Scientist: The target is a Pseudomonas addiction module toxin of the RelE/StbE family.

Its sequence is: MPLEWSDQALDDLADIIDYVEQHNSNASVALQHKVGAATQRLSSIPYSYRSGRVPGTREMVVNSNYLLVYRVNGRIRILTLVHTRQQYPRNS

The starting antibody Fv, numbered sequentially along each chain, is: VH: QVQLVQSGAEVKKPGASVKVSCKASGYTSLKYIIHWVRQAPGQGLEWMGYILVLFGFTKYAQNFQDRVTMTRDTSISTAYMELSRLRSDDTAVYYCARIKNRPDSPPAFQYWGQGTTVTVSS VL: DIVMSQSPSSLSASVGDRVTITCKSSQSIYFIFSGREDLAWYQQKPGKSPKLLIYWASSRESGVPDRFSGSGSGTDFTLTISSLQPEDFATYYCQQVLESRTFGQGTKLEIK

Predicted structure:
Amino acid sequence: MPLEWSDQALDDLADIIDYVEQHNSNASVALQHKVGAATQRLSSIPYSYRSGRVPGTREMVVNSNYLLVYRVNGRIRILTLVHTRQQYPRNS
Amino acid sequence: QVQLVQSGAEVKKPGASVKVSCKASGYTSLKYIIHWVRQAPGQGLEWMGYILVLFGFTKYAQNFQDRVTMTRDTSISTAYMELSRLRSDDTAVYYCARIKNRPDSPPAFQYWGQGTTVTVSS
Amino acid sequence: DIVMSQSPSSLSASVGDRVTITCKSSQSIYFIFSGREDLAWYQQKPGKSPKLLIYWASSRESGVPDRFSGSGSGTDFTLTISSLQPEDFATYYCQQVLESRTFGQGTKLEIK
């Protein structure tokens, strides 16, 4: 199934990778590989992961610290990356 | 401080290509998104697309999709924008831009290159 | 793509005036996962790169004077300069940053 990244999800990815790199280059490289592997699995089995906190979305754990939020509608669209302890969604 | 330094001005003929570079310097990561924005003389800002430097993922604005190529060289912290089949209405200043760093990290452009003037004339 | 419509195209004002610039998006630019309005405002002076003023519709960038304020939600946004100064002569752009980062057409602010 075709997979695409929203602009917000790419901003989140770049920000997270930059943060982890400043702390530990090896952890940054490992996270990059885990994101790549996660998107390959997601393309193969898009419905296998749990329902997200926002209706119409699903969540896939990338590692102990980060998860992907995505939707499926003929295509897979990654909507954001969040820290596993981060509160979302936030309605103000 | 993050600085984005662009290559120098270019003069091209219609039908040619131009490749503009954008080098990140100062304290910065190699894992960032570089956006390209142009401004024709007396006109507004026009977003052209981006490249995620780490993975090479690109997105191009629809009206540039068939003529623009964005690339990078991570070993020198440099992004490139190449525009082919140039026309006189491609005469503009071309900017690279990058989003704000943590802690806020809004997807707004805090950092801008100095701009590269590209002149396309017959 | 999300179209940004900015008004007015130009305006003239005196030092000390309160000015308001509006920006409308063709669809909501609220991002539910951040809880933010994905709108930015930039100032550009002739021959210079744009300078970020406001992000998330109402958050002022560091070093921006408090006479600049942003407001709005959904599709309707405003930039206000509460007391215009001579250095505020510039062109102002709104930008949606939800998807494909399109700009408004700009507002040229001239000081009488």

All structures and binding effects here are predictions, and experiments might show otherwise.

What does VL Asp38Pro, in CDR-L1, do?

Colleague: Predicted affinity decreases. VL Asp38 hydrogen-bonds to target Gln8, and with proline there is no reliable model of the complex. Proline's constraint on the backbone may matter more than the lost bond. The starting Fv remains the working design.

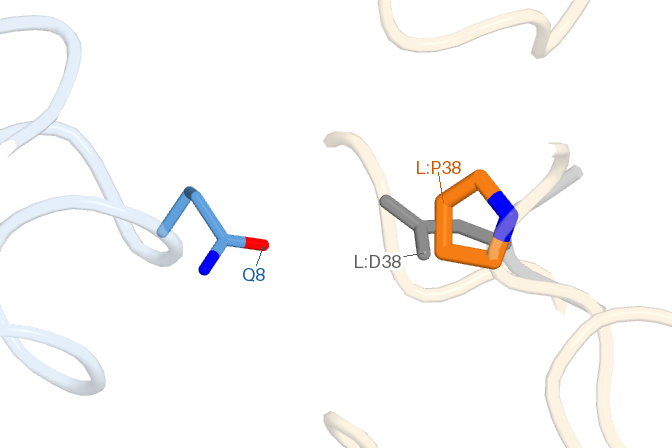
VL Asp38Pro is shown by target Gln8, with the old side chain gray, the new one orange and the target blue. In every panel, a dashed line is a polar contact in that particular model; the discussion ignores those that don't recur across predictions.

Scientist: What about VL Val97His, in CDR-L3?

Colleague: It ranks worse and is dropped. VL Val97 bonds to target Gln8 through its backbone, which histidine could also do in principle. The larger ring may disturb the loop, but the candidate's pose is too uncertain to tell.

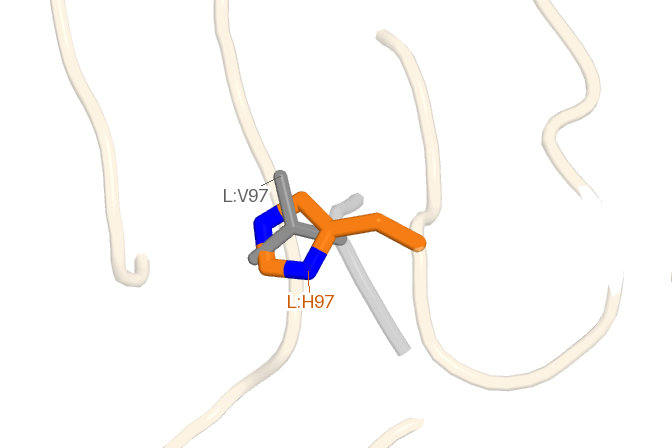
VL Val97His is shown, with no target residue near enough to draw.

Scientist: And VH Leu54Tyr in CDR-H2, together with VL Arg101His in CDR-L3?

Colleague: Predicted affinity is far lower, so neither is kept. VH Leu54 rests against target Ile17 and Gln32, while VL Arg101 forms a salt bridge with target Asp11. Tyrosine adds bulk, and histidine is shorter than arginine and mostly uncharged. Either could be responsible, and the new contacts cannot be placed reliably.

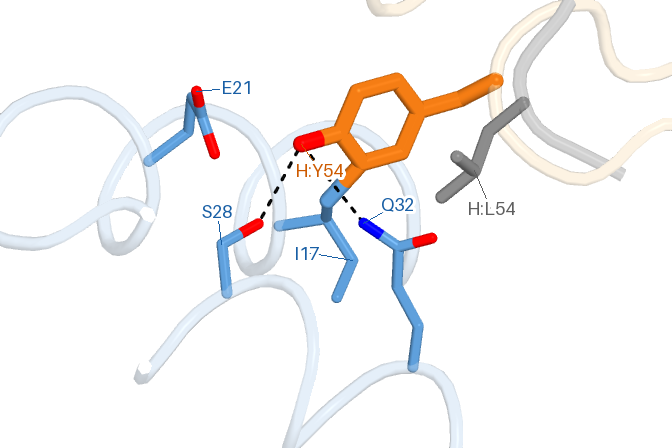
VH Leu54Tyr is shown with target Ile17, Glu21, Ser28 and Gln32.

Scientist: How does VH Arg102Lys in CDR-H3 fare with VL Phe33Val in CDR-L1?

Colleague: The pair is predicted to impair binding greatly and is discarded. VH Arg102 pairs with target Asp15 and leans on Tyr19. VL Phe33 covers a largely hydrophobic target patch of Val54, Val69, Leu79, Thr80 and Tyr88. Lysine keeps the charge but changes its geometry, and valine may be too small for the patch. Without a trustworthy pose or separate mutations, both explanations stay tentative.

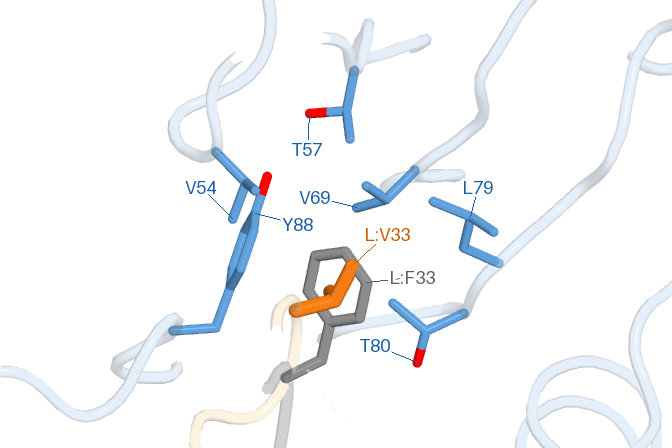
VL Phe33Val is shown with target Val54, Thr57, Val69, Leu79, Thr80 and Tyr88.

Scientist: What happens with VH Pro107Arg in CDR-H3 plus VL Asp38Met?

Colleague: Predicted affinity increases, and both enter the working design. VH Pro107 only grazes target Gln8 and Asp11, whereas arginine hydrogen-bonds to Gln8 and forms salt bridges with Asp11, Asp12 and Asp15. VL Met38 gives up the aspartate's bond to target Gln8, while the VL Leu98 backbone gains one. A positive charge against this acidic helix is a plausible reason, though neither mutation is assessed alone.

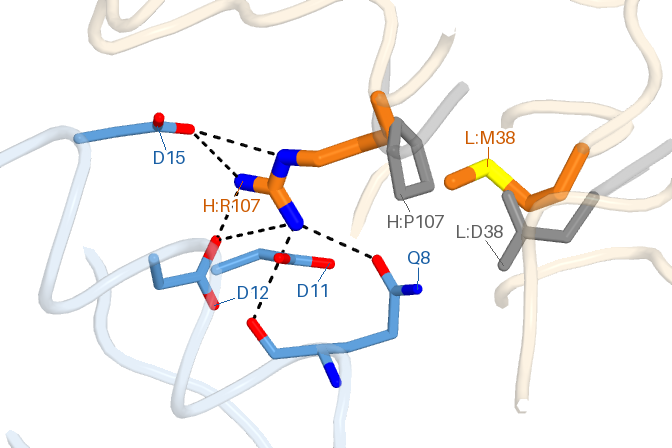
VH Pro107Arg and VL Asp38Met are shown with target Gln8, Asp11, Asp12 and Asp15.

Scientist: What does VH Leu52Phe do in CDR-H2?

Colleague: It is predicted to improve binding and is carried forward. Leucine hardly reaches target Leu10 and Ala14, but phenylalanine lies against both and against Leu13. The ring probably fills space along the helix's hydrophobic side, enough to outweigh a lost salt bridge between VH Arg107 and target Asp11.

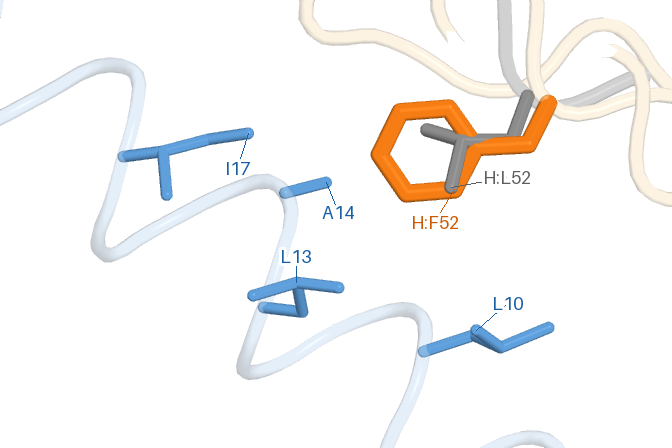
VH Leu52Phe is shown with target Leu10, Leu13, Ala14 and Ile17.

Scientist: In the same loop, what about VH Phe52Met with VH Phe55His?

Colleague: That candidate ranks far worse, so both phenylalanines stay. VH Met52 keeps only target Ala14, losing Leu10 and Leu13. VH Phe55 touches target Ile17 and Gln32, but histidine finds no lasting contact. The pose also shifts, with VH Tyr50 and Lys59 engaging target Asp11 and VH Tyr27 releasing target Asp18 and Gln22. Together, the two hydrophobic rings seem to hold the binder in position.

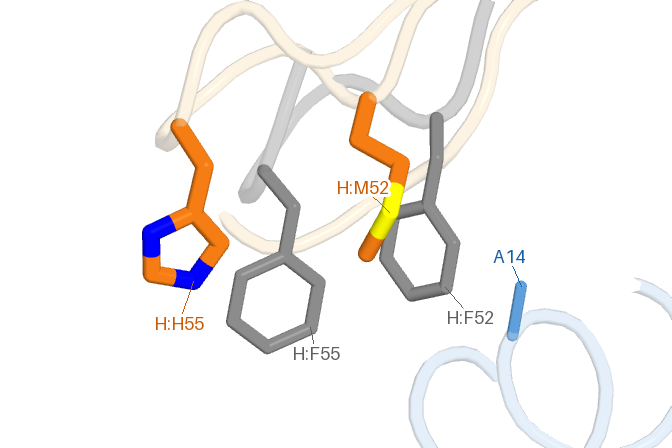
VH Phe52Met and Phe55His are shown with target Ala14, with the old binder laid onto the new pose.

Scientist: And VH Ile99Leu with VH Asn101Leu, both in CDR-H3?

Colleague: Predicted affinity is about the same, and the pair is not adopted. Either side chain at VH 99 sits against target Asp11, while VH 101 trades contact with target Asp18 for Asp15. VH Arg102 gains packing against target Asp15 and Tyr19, but VH Tyr27 loses some contact with target Asp18 and Gln22, so the changes may cancel.

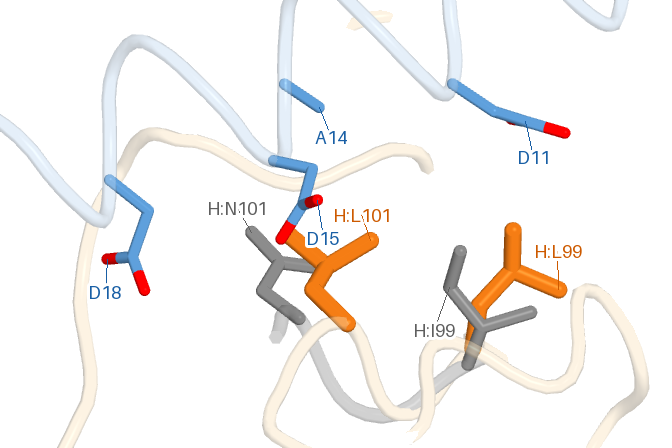
VH Ile99Leu and Asn101Leu are shown with target Asp11, Ala14, Asp15 and Asp18.

Scientist: How does VH Phe57Ile, in CDR-H2, compare?

Colleague: It ranks level with the working design, which keeps phenylalanine. Both residues contact target Leu10, suggesting that a hydrophobic side chain serves here without a ring. VH Tyr27 loses its hydrogen bond to target Gln22 at no evident cost.

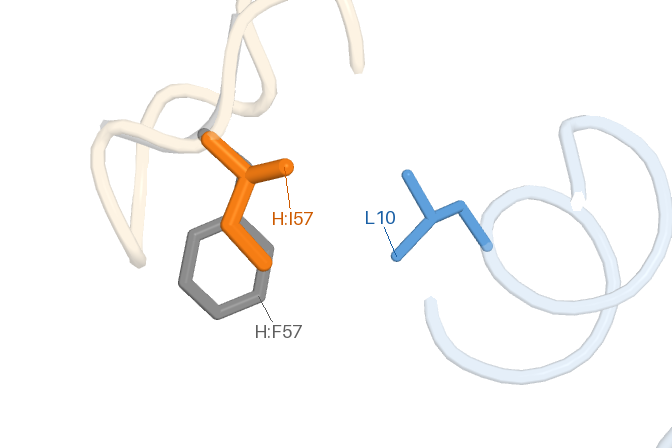
VH Phe57Ile is shown with target Leu10.

Scientist: What about VH Ser29Lys in CDR-H1 with VL Leu98Val in CDR-L3?

Colleague: Predicted affinity hardly moves, and neither is retained. VH 29 exchanges a hydrogen bond to target Asp18 for a salt bridge with Glu21, perhaps an even trade, and VH Tyr27 again loses its bond to target Gln22. VL 98 bonds to target Gln8 through its backbone with either side chain.

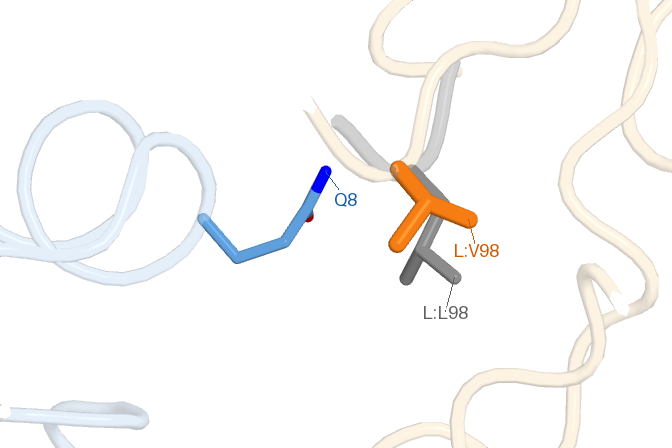
VL Leu98Val is shown with target Gln8.

Scientist: What does VL Phe33Leu do?

Colleague: Predicted affinity is lower, so phenylalanine stays. Leucine reaches the same target residues, Val54, Val69, Leu79, Thr80 and Tyr88, and contacts elsewhere show both gains and losses. The contacts therefore don't explain the result, although a broad ring may fill this patch more fully than leucine or valine can.

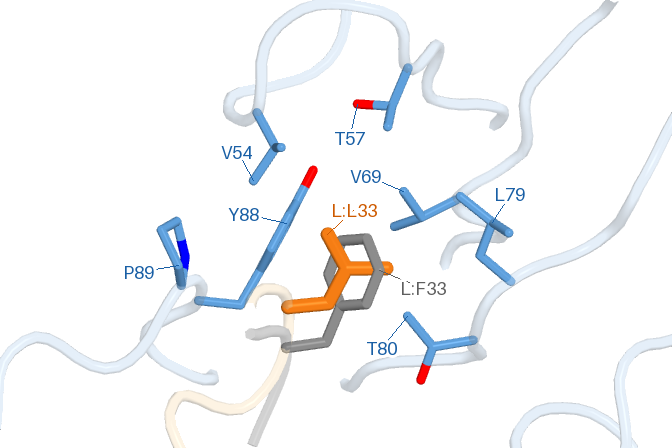
VL Phe33Leu is shown with target Val54, Thr57, Val69, Leu79, Thr80, Tyr88 and Pro89.

Scientist: And VL Glu99Trp with VL Ser100Lys, in CDR-L3?

Colleague: Predicted affinity decreases sharply, and both are set aside. VL Glu99 forms a salt bridge with target Arg77, and the VL Ser100 backbone bonds to target Asp7. The candidate has no dependable pose. Removing an acid while adding bulk and positive charge near an arginine could be unfavorable, but the mutations' effects cannot be separated.

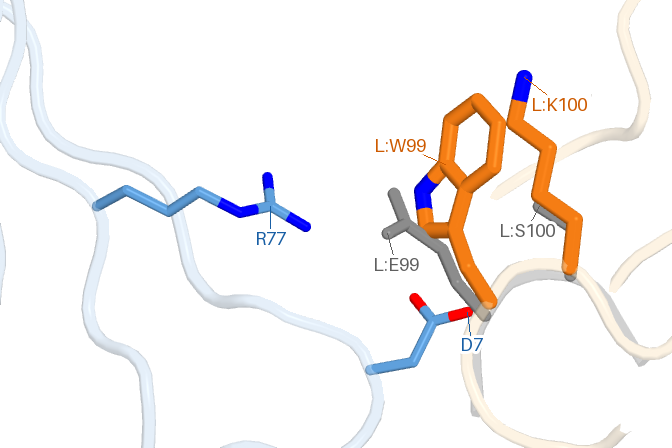
VL Glu99Trp and Ser100Lys are shown with target Asp7 and Arg77, with the candidate laid onto the earlier pose.

Scientist: How does VH Lys31Ala in CDR-H1 fare alongside VH Asn101Leu?

Colleague: This candidate ranks better and becomes the working design. VH 31 loses its salt bridge with target Glu21, but alanine keeps Ile17 and Asp18 and adds Ala14. At VH 101, asparagine meets only target Asp18, while leucine also covers Ala14 and Asp15. VH Leu54 gains contact with target Ile17 as VH Tyr27 loses its hydrogen bonds. Closer nonpolar packing may outweigh those polar losses. Asn101Leu appeared earlier with a different partner, so neither mutation is isolated.

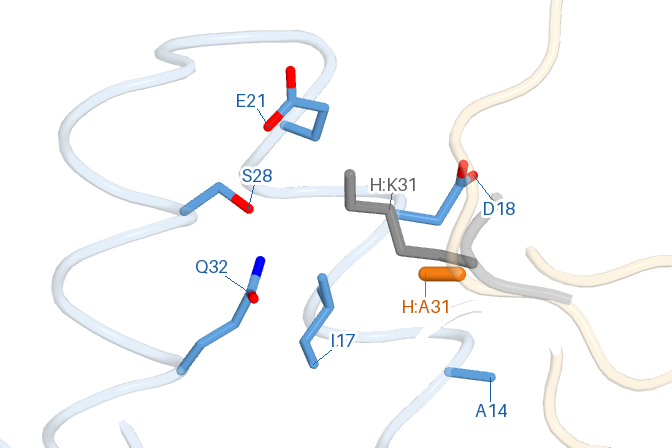
VH Lys31Ala is shown with target Ala14, Ile17, Asp18, Glu21, Ser28 and Gln32.

Scientist: What about VH Ile99His with VL Arg36Glu, the latter in CDR-L1?

Colleague: Together they are predicted to impair binding and are left out. VL Arg36 sits near the like charge of target Arg90, and glutamate turns that into a salt bridge. However, VH His99 only brushes target Asp11 and Asp15, where isoleucine packs against Asp11, and VH Arg102 loses its salt bridge with target Asp15. The losses at the helix may exceed the benefit of the new charge pair.

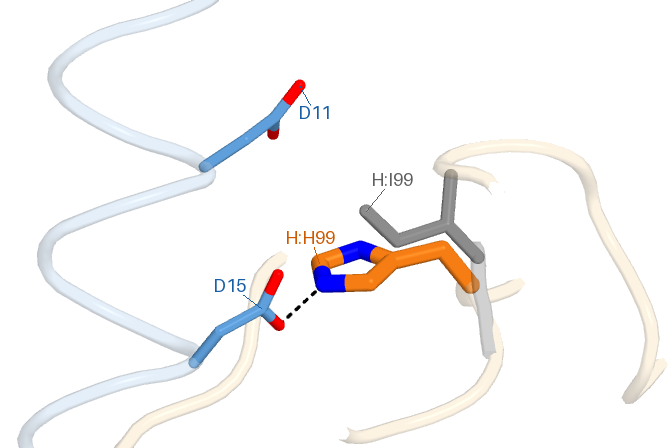
VH Ile99His is shown with target Asp11 and Asp15.

Scientist: What happens with VH Tyr27Thr, in CDR-H1?

Colleague: Predicted affinity is essentially unchanged, and tyrosine stays. It rests on target Gln22, whereas threonine has no persistent contact, and VH Ser29 gains packing against target Asp18. The tyrosine's contact appears dispensable.

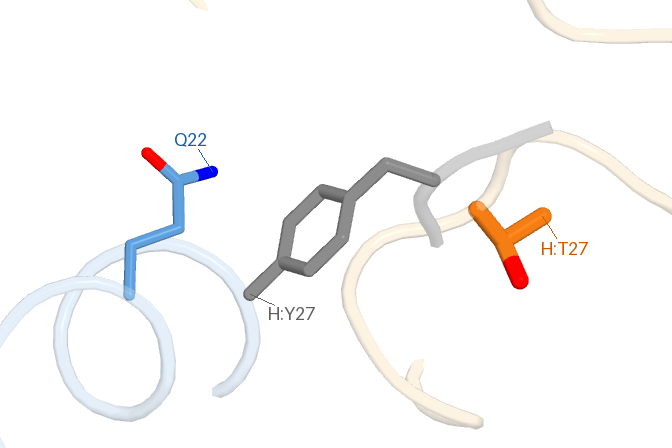
VH Tyr27Thr is shown with target Gln22.

Scientist: And VL Ser34Gly, in CDR-L1?

Colleague: It ranks about the same and is not taken up. Serine and glycine both just skim target Arg90, so there is probably little to gain or lose.

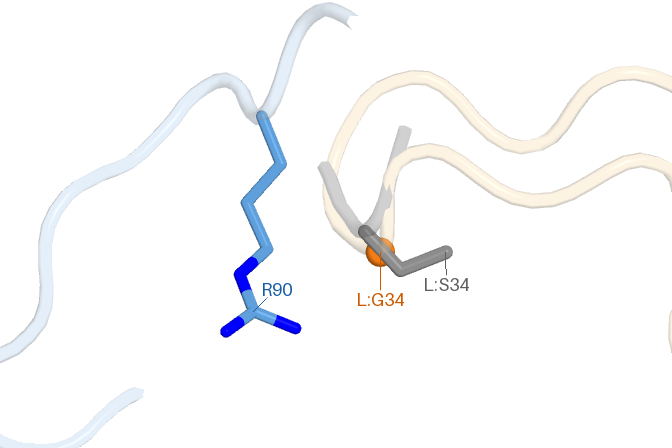
VL Ser34Gly is shown with target Arg90.

Scientist: What does VL Met38His do?

Colleague: Predicted affinity holds steady, so methionine remains. Histidine settles against target Gln8, which methionine scarcely reaches, and VL Leu98 adds packing there too. Meanwhile VH Arg107 loses its hydrogen bond to that glutamine, possibly offsetting the gain.

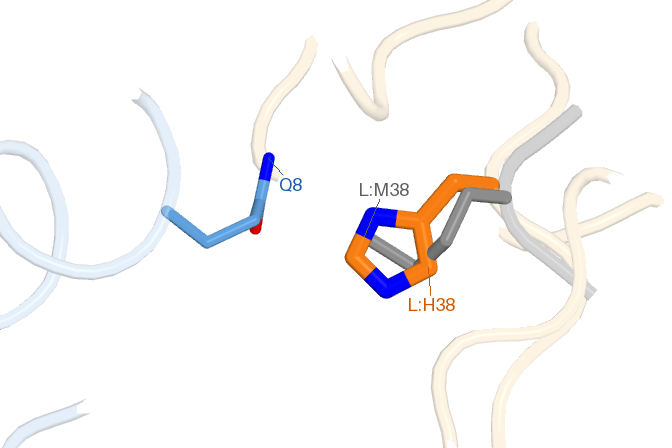
VL Met38His is shown with target Gln8.

Scientist: Which design ranks best overall?

Colleague: The one carrying VH Lys31Ala, Leu52Phe, Asn101Leu and Pro107Arg with VL Asp38Met. Its predicted affinity is far higher than the starting Fv's, and its interface is modelled with confidence.

Its sequence is: VH: QVQLVQSGAEVKKPGASVKVSCKASGYTSLAYIIHWVRQAPGQGLEWMGYIFVLFGFTKYAQNFQDRVTMTRDTSISTAYMELSRLRSDDTAVYYCARIKLRPDSPRAFQYWGQGTTVTVSS VL: DIVMSQSPSSLSASVGDRVTITCKSSQSIYFIFSGREMLAWYQQKPGKSPKLLIYWASSRESGVPDRFSGSGSGTDFTLTISSLQPEDFATYYCQQVLESRTFGQGTKLEIK

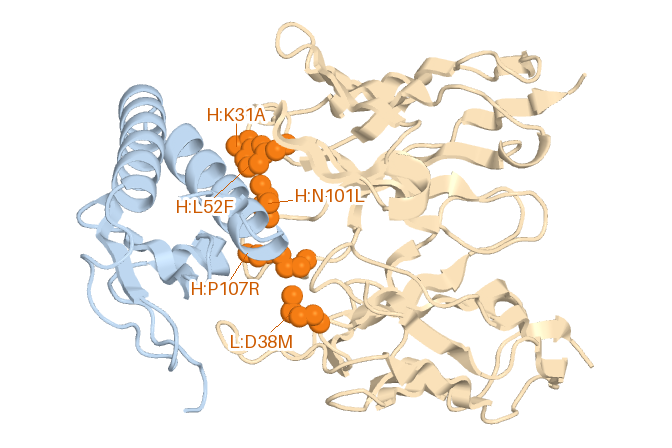
The whole final complex is shown with the target pale blue, the binder pale orange and side chains that differ from the start as orange spheres.

Scientist: So what does this target want from a binder?

Colleague: The predictions favor hydrophobic cover over target Leu10, Leu13, Ala14 and Ile17. Phenylalanine at VH 52 has the clearest support, with VH Phe55 beside it, while VH 57 accepts phenylalanine or isoleucine. A small alanine at VH 31 and leucine at VH 101 are favored as a pair. The separate target patch around Val54 and Tyr88 prefers the ring of VL Phe33.

They also favor arginines at VH 102, VH 107 and VL 101 facing target Asp15, Asp12 and Asp11 respectively, and VL Glu99 facing target Arg77, though that evidence comes from paired mutations. The CDR-L3 backbone holds target Asp7 and Gln8, while VH 27 and VL 34 look more tolerant.

The predictions argue against proline at VL 38, histidine at VL 97 and smaller side chains at VL 33. They also disfavor combinations that strip the CDR-H2 phenylalanines, remove the CDR-L3 salt bridges or loosen the aliphatic packing at VH 99. An added salt bridge at the edge of the site does not assure higher predicted affinity.